# Side-chain changes in a nanobody against a YdhG-like protein

The chosen site on the YdhG-like domain-containing protein from *Sulfitobacter* posed a problem of mixed chemistry. Its helices placed leucines among charged and polar residues, and its C-terminal loop offered aromatic rings, exposed backbone and a basic tip. A binder had to cover the nonpolar surface while satisfying the polar groups around it. All structures and binding outcomes described here were computed, and none was measured in an assay.

Target sequence: MKMSAFPNAFDETVATWPTAAQHRFSEIRTIILRASQEWPMTESLKWGQPAWRPSKTSQGSTLRVSWSDKNPGNIGIFVHCQTTLAATMRDLYPDSFAYEGNRALHLPLTGEVPEQALDHLARLTFTYHAKR

Starting nanobody: DVQLVESGGGSVQAGGSLRLSCAASGRTDSIQIMAWFRQAPGKEREFVVAILIISGWTSYADSVKGRFTISVDNAKDTVYLQMNSLKPEDTAVYYCAAYALDDETDPLHRYWGLGTQVTVSS

Predicted complex (target, then binder):
Amino acid sequence: MKMSAFPNAFDETVATWPTAAQHRFSEIRTIILRASQEWPMTESLKWGQPAWRPSKTSQGSTLRVSWSDKNPGNIGIFVHCQTTLAATMRDLYPDSFAYEGNRALHLPLTGEVPEQALDHLARLTFTYHAKR
Amino acid sequence: DVQLVESGGGSVQAGGSLRLSCAASGRTDSIQIMAWFRQAPGKEREFVVAILIISGWTSYADSVKGRFTISVDNAKDTVYLQMNSLKPEDTAVYYCAAYALDDETDPLHRYWGLGTQVTVSS
Repeated sequence: MKMSAFPNAFDETVATWPTAAQHRFSEIRTIILRASQEWPMTESLKWGQPAWRPSKTSQGSTLRVSWSDKNPGNIGIFVHCQTTLAATMRDLYPDSFAYEGNRALHLPLTGEVPEQALDHLARLTFTYHAKR
Repeated sequence: DVQLVESGGGSVQAGGSLRLSCAASGRTDSIQIMAWFRQAPGKEREFVVAILIISGWTSYADSVKGRFTISVDNAKDTVYLQMNSLKPEDTAVYYCAAYALDDETDPLHRYWGLGTQVTVSS
């Protein structure tokens, strides 16, 4: 079962994940793309993992999303560990994710997607360095 | 080096309205998010609303969605919280918060105001 909405760059990697993780990834990607409509974005692989970053790297930071058999019940959303992104999200949305350090937000493969929190995370990440 | 001053709190009967203000000063150009939190007696502080300054995108807690509206006046570095259809359970101290990309604070880069009391009577 292949998620037909994925770009070619992600399809081969995501196809190796369990079906539930592929579905959850598709839900997350949809929200990230919706949140990025105001800012040009690049989808690519980083360290073999799906990633999104602003087309102008001086404007923001990168999101990565990946599944691993070392944490099989969750999908991981990763931010740059030297940013305040995870800490800020923990303050605003303490119950939407399981937070790990300053870089990881874990989301179960089942249950409700925290769409508002994911939307906010994406927008904050992609404008992290932006000046007003 | 960001300072926040809330105003506009007070007492109102259920169904009434109040408008809170939070004026920011200092290194306001580094502010990424302005938010309101509230804390009722004996309860933990809870998220109410946030606005991403660069875009105007907003996020509301379910309990206030449709009744509360955040807005910003960038020329005055001030955010407002319009609170309509107030209920007794909205009674709390309301705190303004700012999240800034600023090296002069703890790792969270978060600033709090002193809070303003909102009391909603039956």

Residues are numbered sequentially along each chain, without an antibody numbering scheme. Each design carried a pair of nanobody changes and was compared with the parent, the best design up to that point.

## Q32R and M34I

In CDR1, Gln32 lay against target Leu124 and hydrogen-bonded to the Tyr128 backbone, while Met34 had no steady target contact. Provided Q32R and M34I were present, the binder's hold was predicted to loosen greatly. Arg32 bonded to the backbone of target Tyr128 and Ala130 but left Leu124, and Ile34 stayed out of contact. Added hydrogen bonds evidently did not guarantee a gain, though neither change was isolated as the cause.

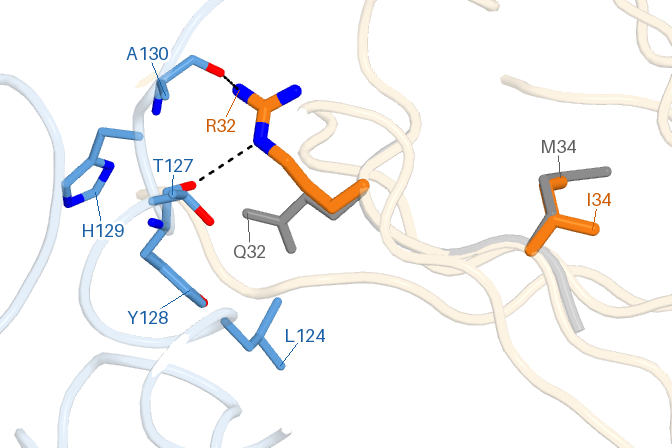
Q32R and M34I near target Leu124, Tyr128 and Ala130, with old side chains in gray, new ones in orange and target residues in blue. Throughout, dashed lines are the polar contacts of just the one model drawn; a bond that most other predictions lack is treated as absent in the text.

## Q32R and S55T

The same replacement of Gln32 was paired with a change at CDR2 Ser55, which rested on target Trp39. As a variant of the parent, this design was a much weaker predicted binder. Arg32 again reached the loop backbone and Thr55 still met Trp39, but binder Ile54 lost target Thr127. The added methyl group may have disturbed its neighbor.

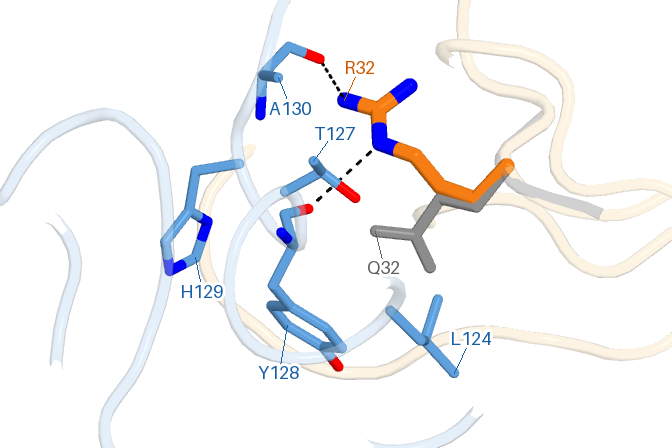
Q32R beside target Leu124, Tyr128 and Ala130.

## W57F and L108H

CDR2 Trp57 covered target Asp119, His120 and Arg123, and CDR3 Leu108 touched target Ala87. With the parent as the baseline, W57F and L108H sharply lowered computed affinity. Phe57 kept the same partners, whereas His108 made no steady contact. A smaller ring and the loss of an aliphatic contact could each have reduced the buried surface.

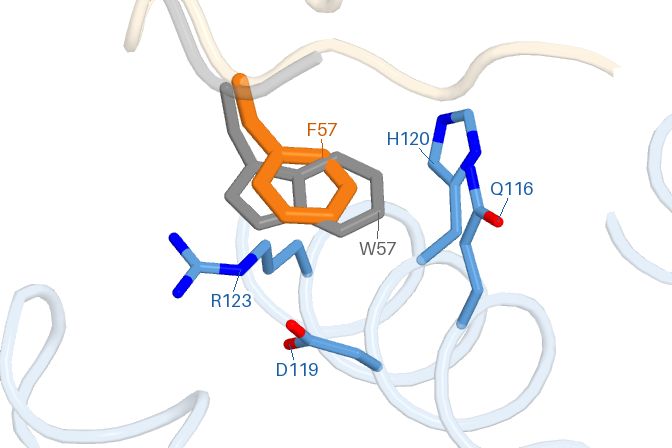
W57F beside target Asp119, His120 and Arg123.

## S59D and Y99F

CDR2 Ser59 hydrogen-bonded to target Tyr93 and Gln116, and CDR3 Tyr99 lay across target Thr88, Asp91 and Leu92. With S59D and Y99F introduced, predicted affinity fell steeply. No reliable pose emerged, so new contacts could not be assigned. Aspartate would have put a charge where a small neutral hydroxyl fitted, and phenylalanine removed a potential donor near Asp91.

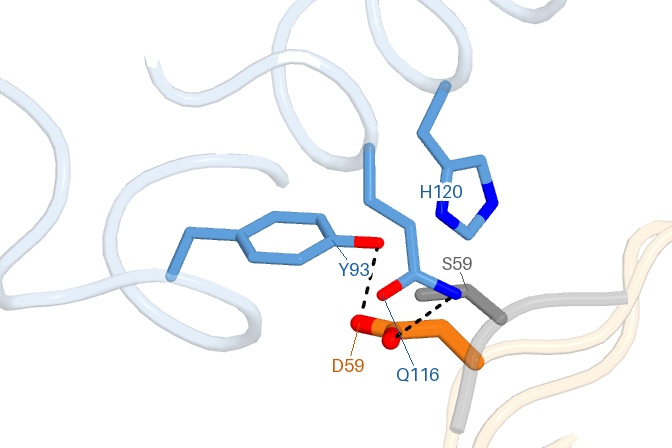
S59D beside target Tyr93, Gln116 and His120.

## I31N and I54P

CDR1 Ile31 only grazed target Arg132, while CDR2 Ile54 sat against target Thr127 and Ala130. After I31N and I54P, the binder was expected to bind far more loosely. Asn31 remained peripheral, and Pro54 had no steady partner. Proline, which restricts the backbone and lacks an amide hydrogen, may have reshaped CDR2 and withdrawn its nonpolar contact.

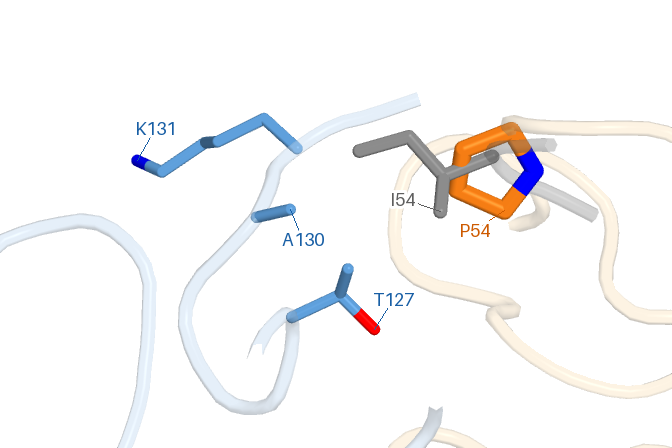
I54P beside target Thr127, Ala130 and Lys131.

## S59D and L101F

Ser59, the partner of target Tyr93 and Gln116, was changed together with CDR3 Leu101, which leaned on target Tyr128. Relative to the parent, S59D and L101F made the modelled interaction much weaker. The binder again could not be placed with confidence. S59D was common to both such designs, which cast suspicion on the carboxylate without clearing the bulkier Phe101.

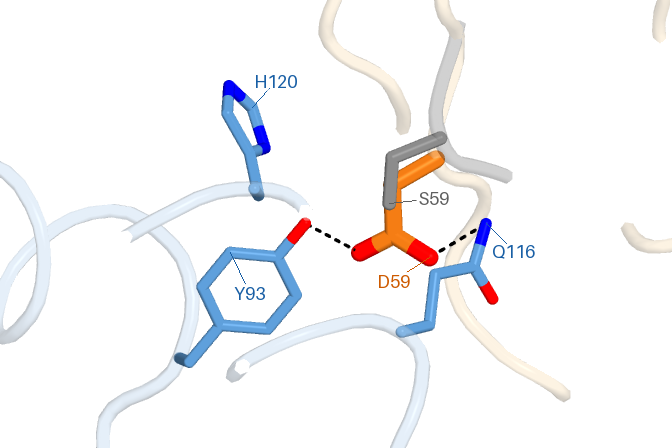
S59D near target Tyr93, Gln116 and His120.

## D29K and R110H

CDR1 Asp29 brushed target Arg132, and CDR3 Arg110 lay against target Asp91 and formed a salt bridge with it. With D29K and R110H in place, the predicted hold on the target loosened greatly. Lys29 stayed marginal, and His110 hardly reached Asp91. Histidine, shorter and mostly neutral, probably could not replace the ion pair, and Lys29 also brought like charge toward Arg132.

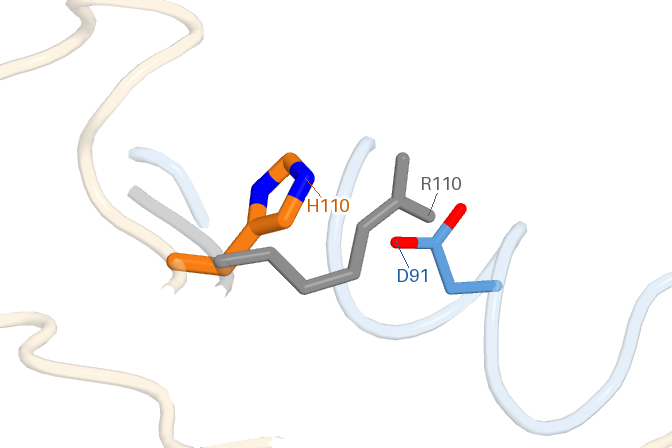
R110H beside target Asp91.

## Q32R and R110K

This design replaced both Gln32, at target Leu124 and Tyr128, and Arg110, at target Asp91. The variant was predicted to be a far weaker binder than the parent. Arg32 bonded to the backbone of target Tyr128, His129 and Ala130. Lys110 preserved the salt bridge but not the packing, so charge alone may not have reproduced the flat guanidinium group, although Q32R confounded the comparison.

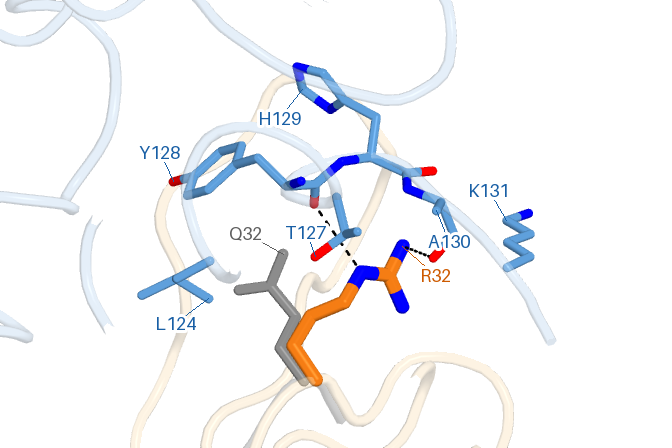
Q32R beside target Tyr128, His129 and Ala130.

## Q32R and D106N

The change at Gln32 was next combined with one at CDR3 Asp106, which had no steady target contact. Against the parent, Q32R and D106N lowered predicted affinity, though less severely than the preceding designs had. Arg32 again bonded along the target loop, and Asn106 just reached target Tyr128. The contacts did not explain the milder loss.

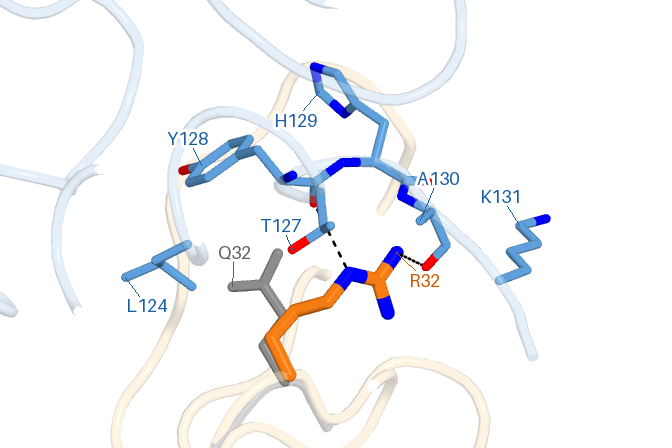
Q32R near target Leu124, Tyr128, His129 and Ala130.

## I33V and H109Y

CDR1 Ile33 rested on target Leu124, whereas CDR3 His109 had no steady partner on the target. Once I33V and H109Y were introduced, computed affinity dropped sharply. The complex had no dependable pose. Valine may have been too short to cover Leu124, or the larger tyrosine may have altered the shape of CDR3.

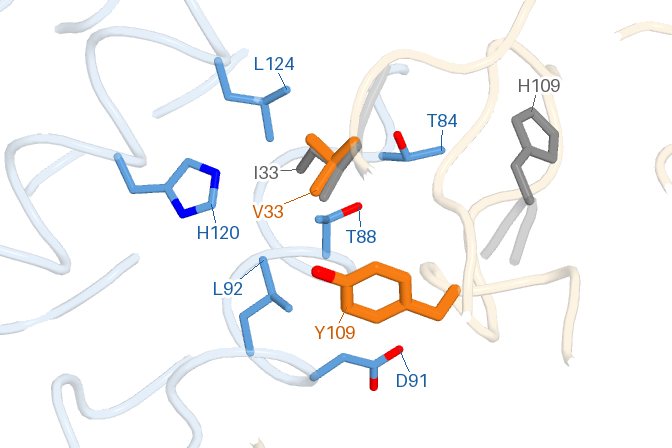
I33V and H109Y laid onto the parent's pose, with target Thr88, Asp91, Leu92 and Leu124.

## I54V and R110H

Ile54 contacted target Thr127 and Ala130, and Arg110 paired with target Asp91. After I54V and R110H, the binder was predicted to bind much more loosely. Val54 retained only Thr127, and His110 again gave up the salt bridge. Both designs containing R110H had fared badly, which made the missing ion pair the likelier cause.

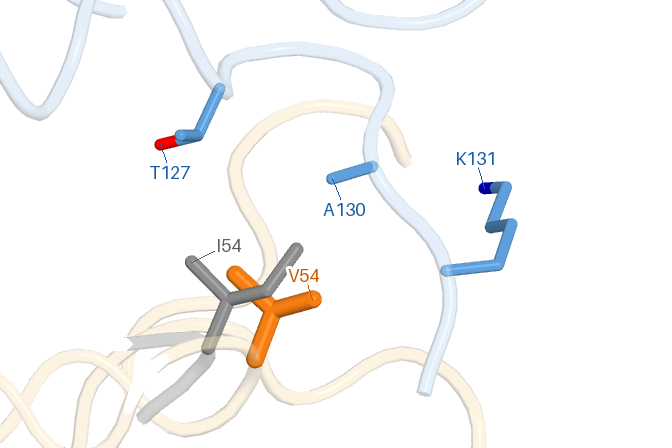
I54V beside target Thr127, Ala130 and Lys131.

## D29M and Y99N

Asp29 sat at the edge of the interface near target Arg132, while Tyr99 covered target Thr88, Asp91 and Leu92. Compared with the parent, D29M and Y99N made the predicted interaction far weaker. No trustworthy pose was obtained. Asparagine lacked the ring that had spanned this helical patch, a plausibly greater loss than the peripheral aspartate.

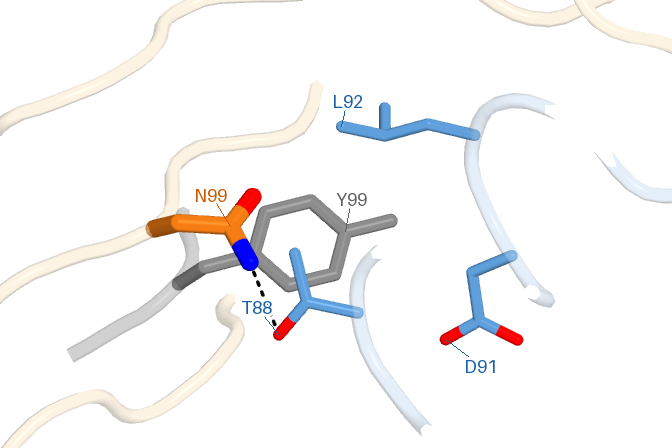
Y99N beside target Thr88, Asp91 and Leu92.

## Q32I and S59H

Both old side chains formed hydrogen bonds, Gln32 with the target Tyr128 backbone and Ser59 with target Tyr93 and Gln116. When Q32I and S59H were present, the modelled hold loosened greatly. The binder's placement was uncertain. An isoleucine side chain could not donate to a backbone carbonyl, and histidine may have crowded the space that serine had occupied.

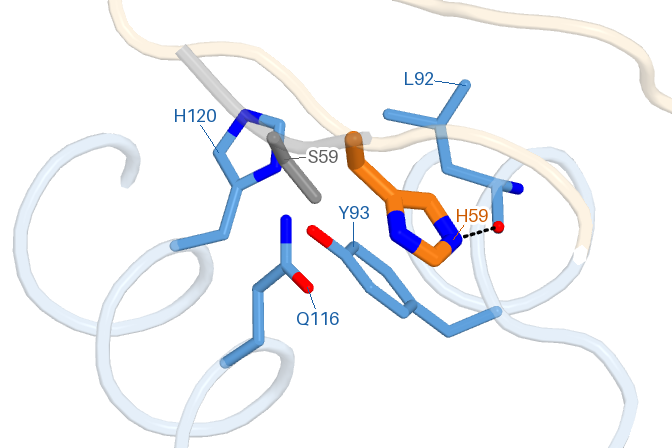
S59H beside target Leu92, Tyr93 and Gln116.

## Q32R and H109Y

Gln32, at target Leu124 and Tyr128, was changed alongside His109, which lacked a steady target contact. As a variant of the parent, this was a much weaker binder in the prediction. It gave no convincing pose. Arg32 had yielded poses with other partners, whereas neither Tyr109 design had, suggesting an indirect effect of tyrosine on CDR3.

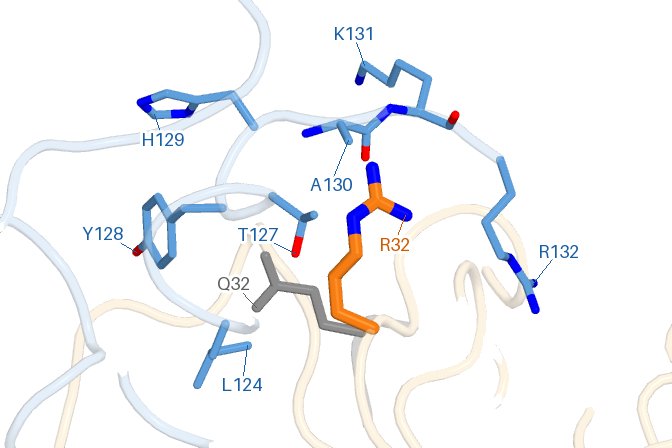
Q32R laid onto the parent's pose, near target Leu124, Tyr128 and Ala130.

## I54V and P107S

Ile54 lay against target Thr127 and Ala130, and CDR3 Pro107 only skimmed target Thr84. With the parent as the baseline, I54V and P107S raised predicted affinity, and this design became the new parent.

Val54 met target Trp39 and Ala130, while Ser107 lightly touched target Gln82, Thr84 and Tyr128. Binder Gln32 exchanged its Leu124 contact for a bond to the Ala130 backbone, and Leu101 reached target His129. Binder Tyr99 hydrogen-bonded to Asp91, but it had also done so in weaker designs. Removing proline may have let CDR3 settle against the target, although the two changes were not separated.

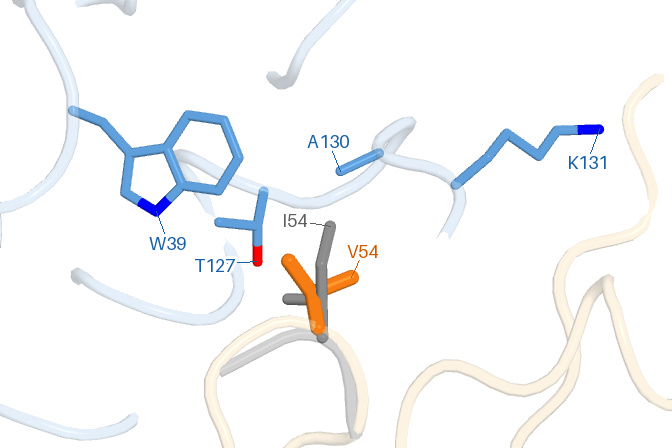
I54V beside target Trp39, Thr127 and Ala130.

## Q32R and H109K

In the new parent, Gln32 bonded to the backbone of target Tyr128 and Ala130, and His109 still had no steady contact. With Q32R and H109K introduced, predicted affinity rose, and both changes were kept.

Arg32 preserved those bonds and also lay against target His129, and framework Phe37 gained contact with target Asp91. Lys109 had no steady partner, so any contribution was probably indirect. Arginine had previously cost position 32 its Leu124 contact, but this parent had already given that up. This context may explain the reversal, though an effect of H109K could not be excluded.

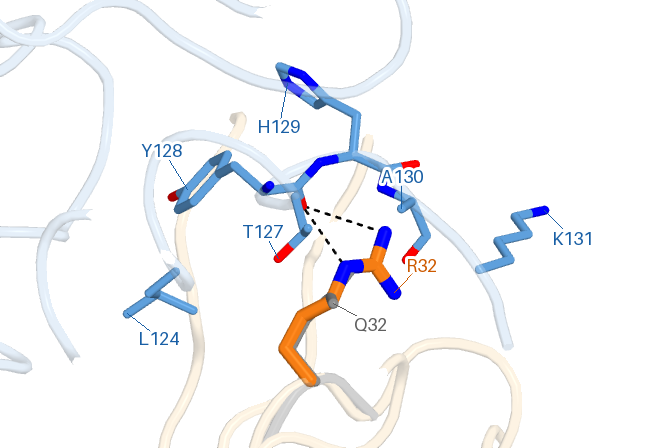
Q32R with target Tyr128, His129 and Ala130.

## The resulting design

The best design overall carried Q32R, I54V, P107S and H109K. It was predicted to bind better than the starting nanobody, and its interface was modelled with confidence.

Final sequence: DVQLVESGGGSVQAGGSLRLSCAASGRTDSIRIMAWFRQAPGKEREFVVAILIVSGWTSYADSVKGRFTISVDNAKDTVYLQMNSLKPEDTAVYYCAAYALDDETDSLKRYWGLGTQVTVSS

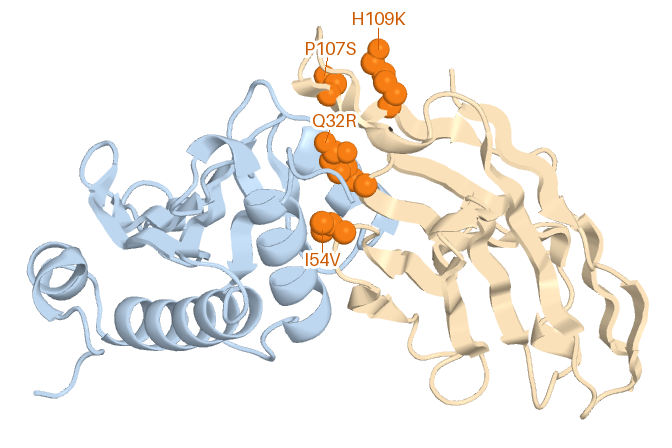
The final complex, with the target in pale blue, the binder in pale orange and the changed side chains as orange spheres.

## What the predictions favored at this site

On the target's helices, the predictions favored nonpolar and aromatic cover. In the final model, binder Phe37 and Phe47 covered Leu92, and Ile33, Leu52 and Leu108 covered Leu124. Trp57 spanned Asp119, His120 and Arg123. Target Asp91 was best served by arginine at binder position 110 and tyrosine at 99, while target Tyr93 and Gln116 suited a small neutral serine at 59.

The target's C-terminal loop suited a hydrogen-bond donor at binder position 32, with arginine favored only alongside Val54, Ser107 and Lys109. Nonpolar Leu101 covered target Tyr128 and His129, and a branched aliphatic residue at 54 sat by target Thr127.

The predictions disfavored designs with aspartate or histidine at 59, proline at 54, tyrosine at 109, or replacements of Tyr99 or Arg110. Because every change was tested in a pair, these preferences remained inferences about combinations.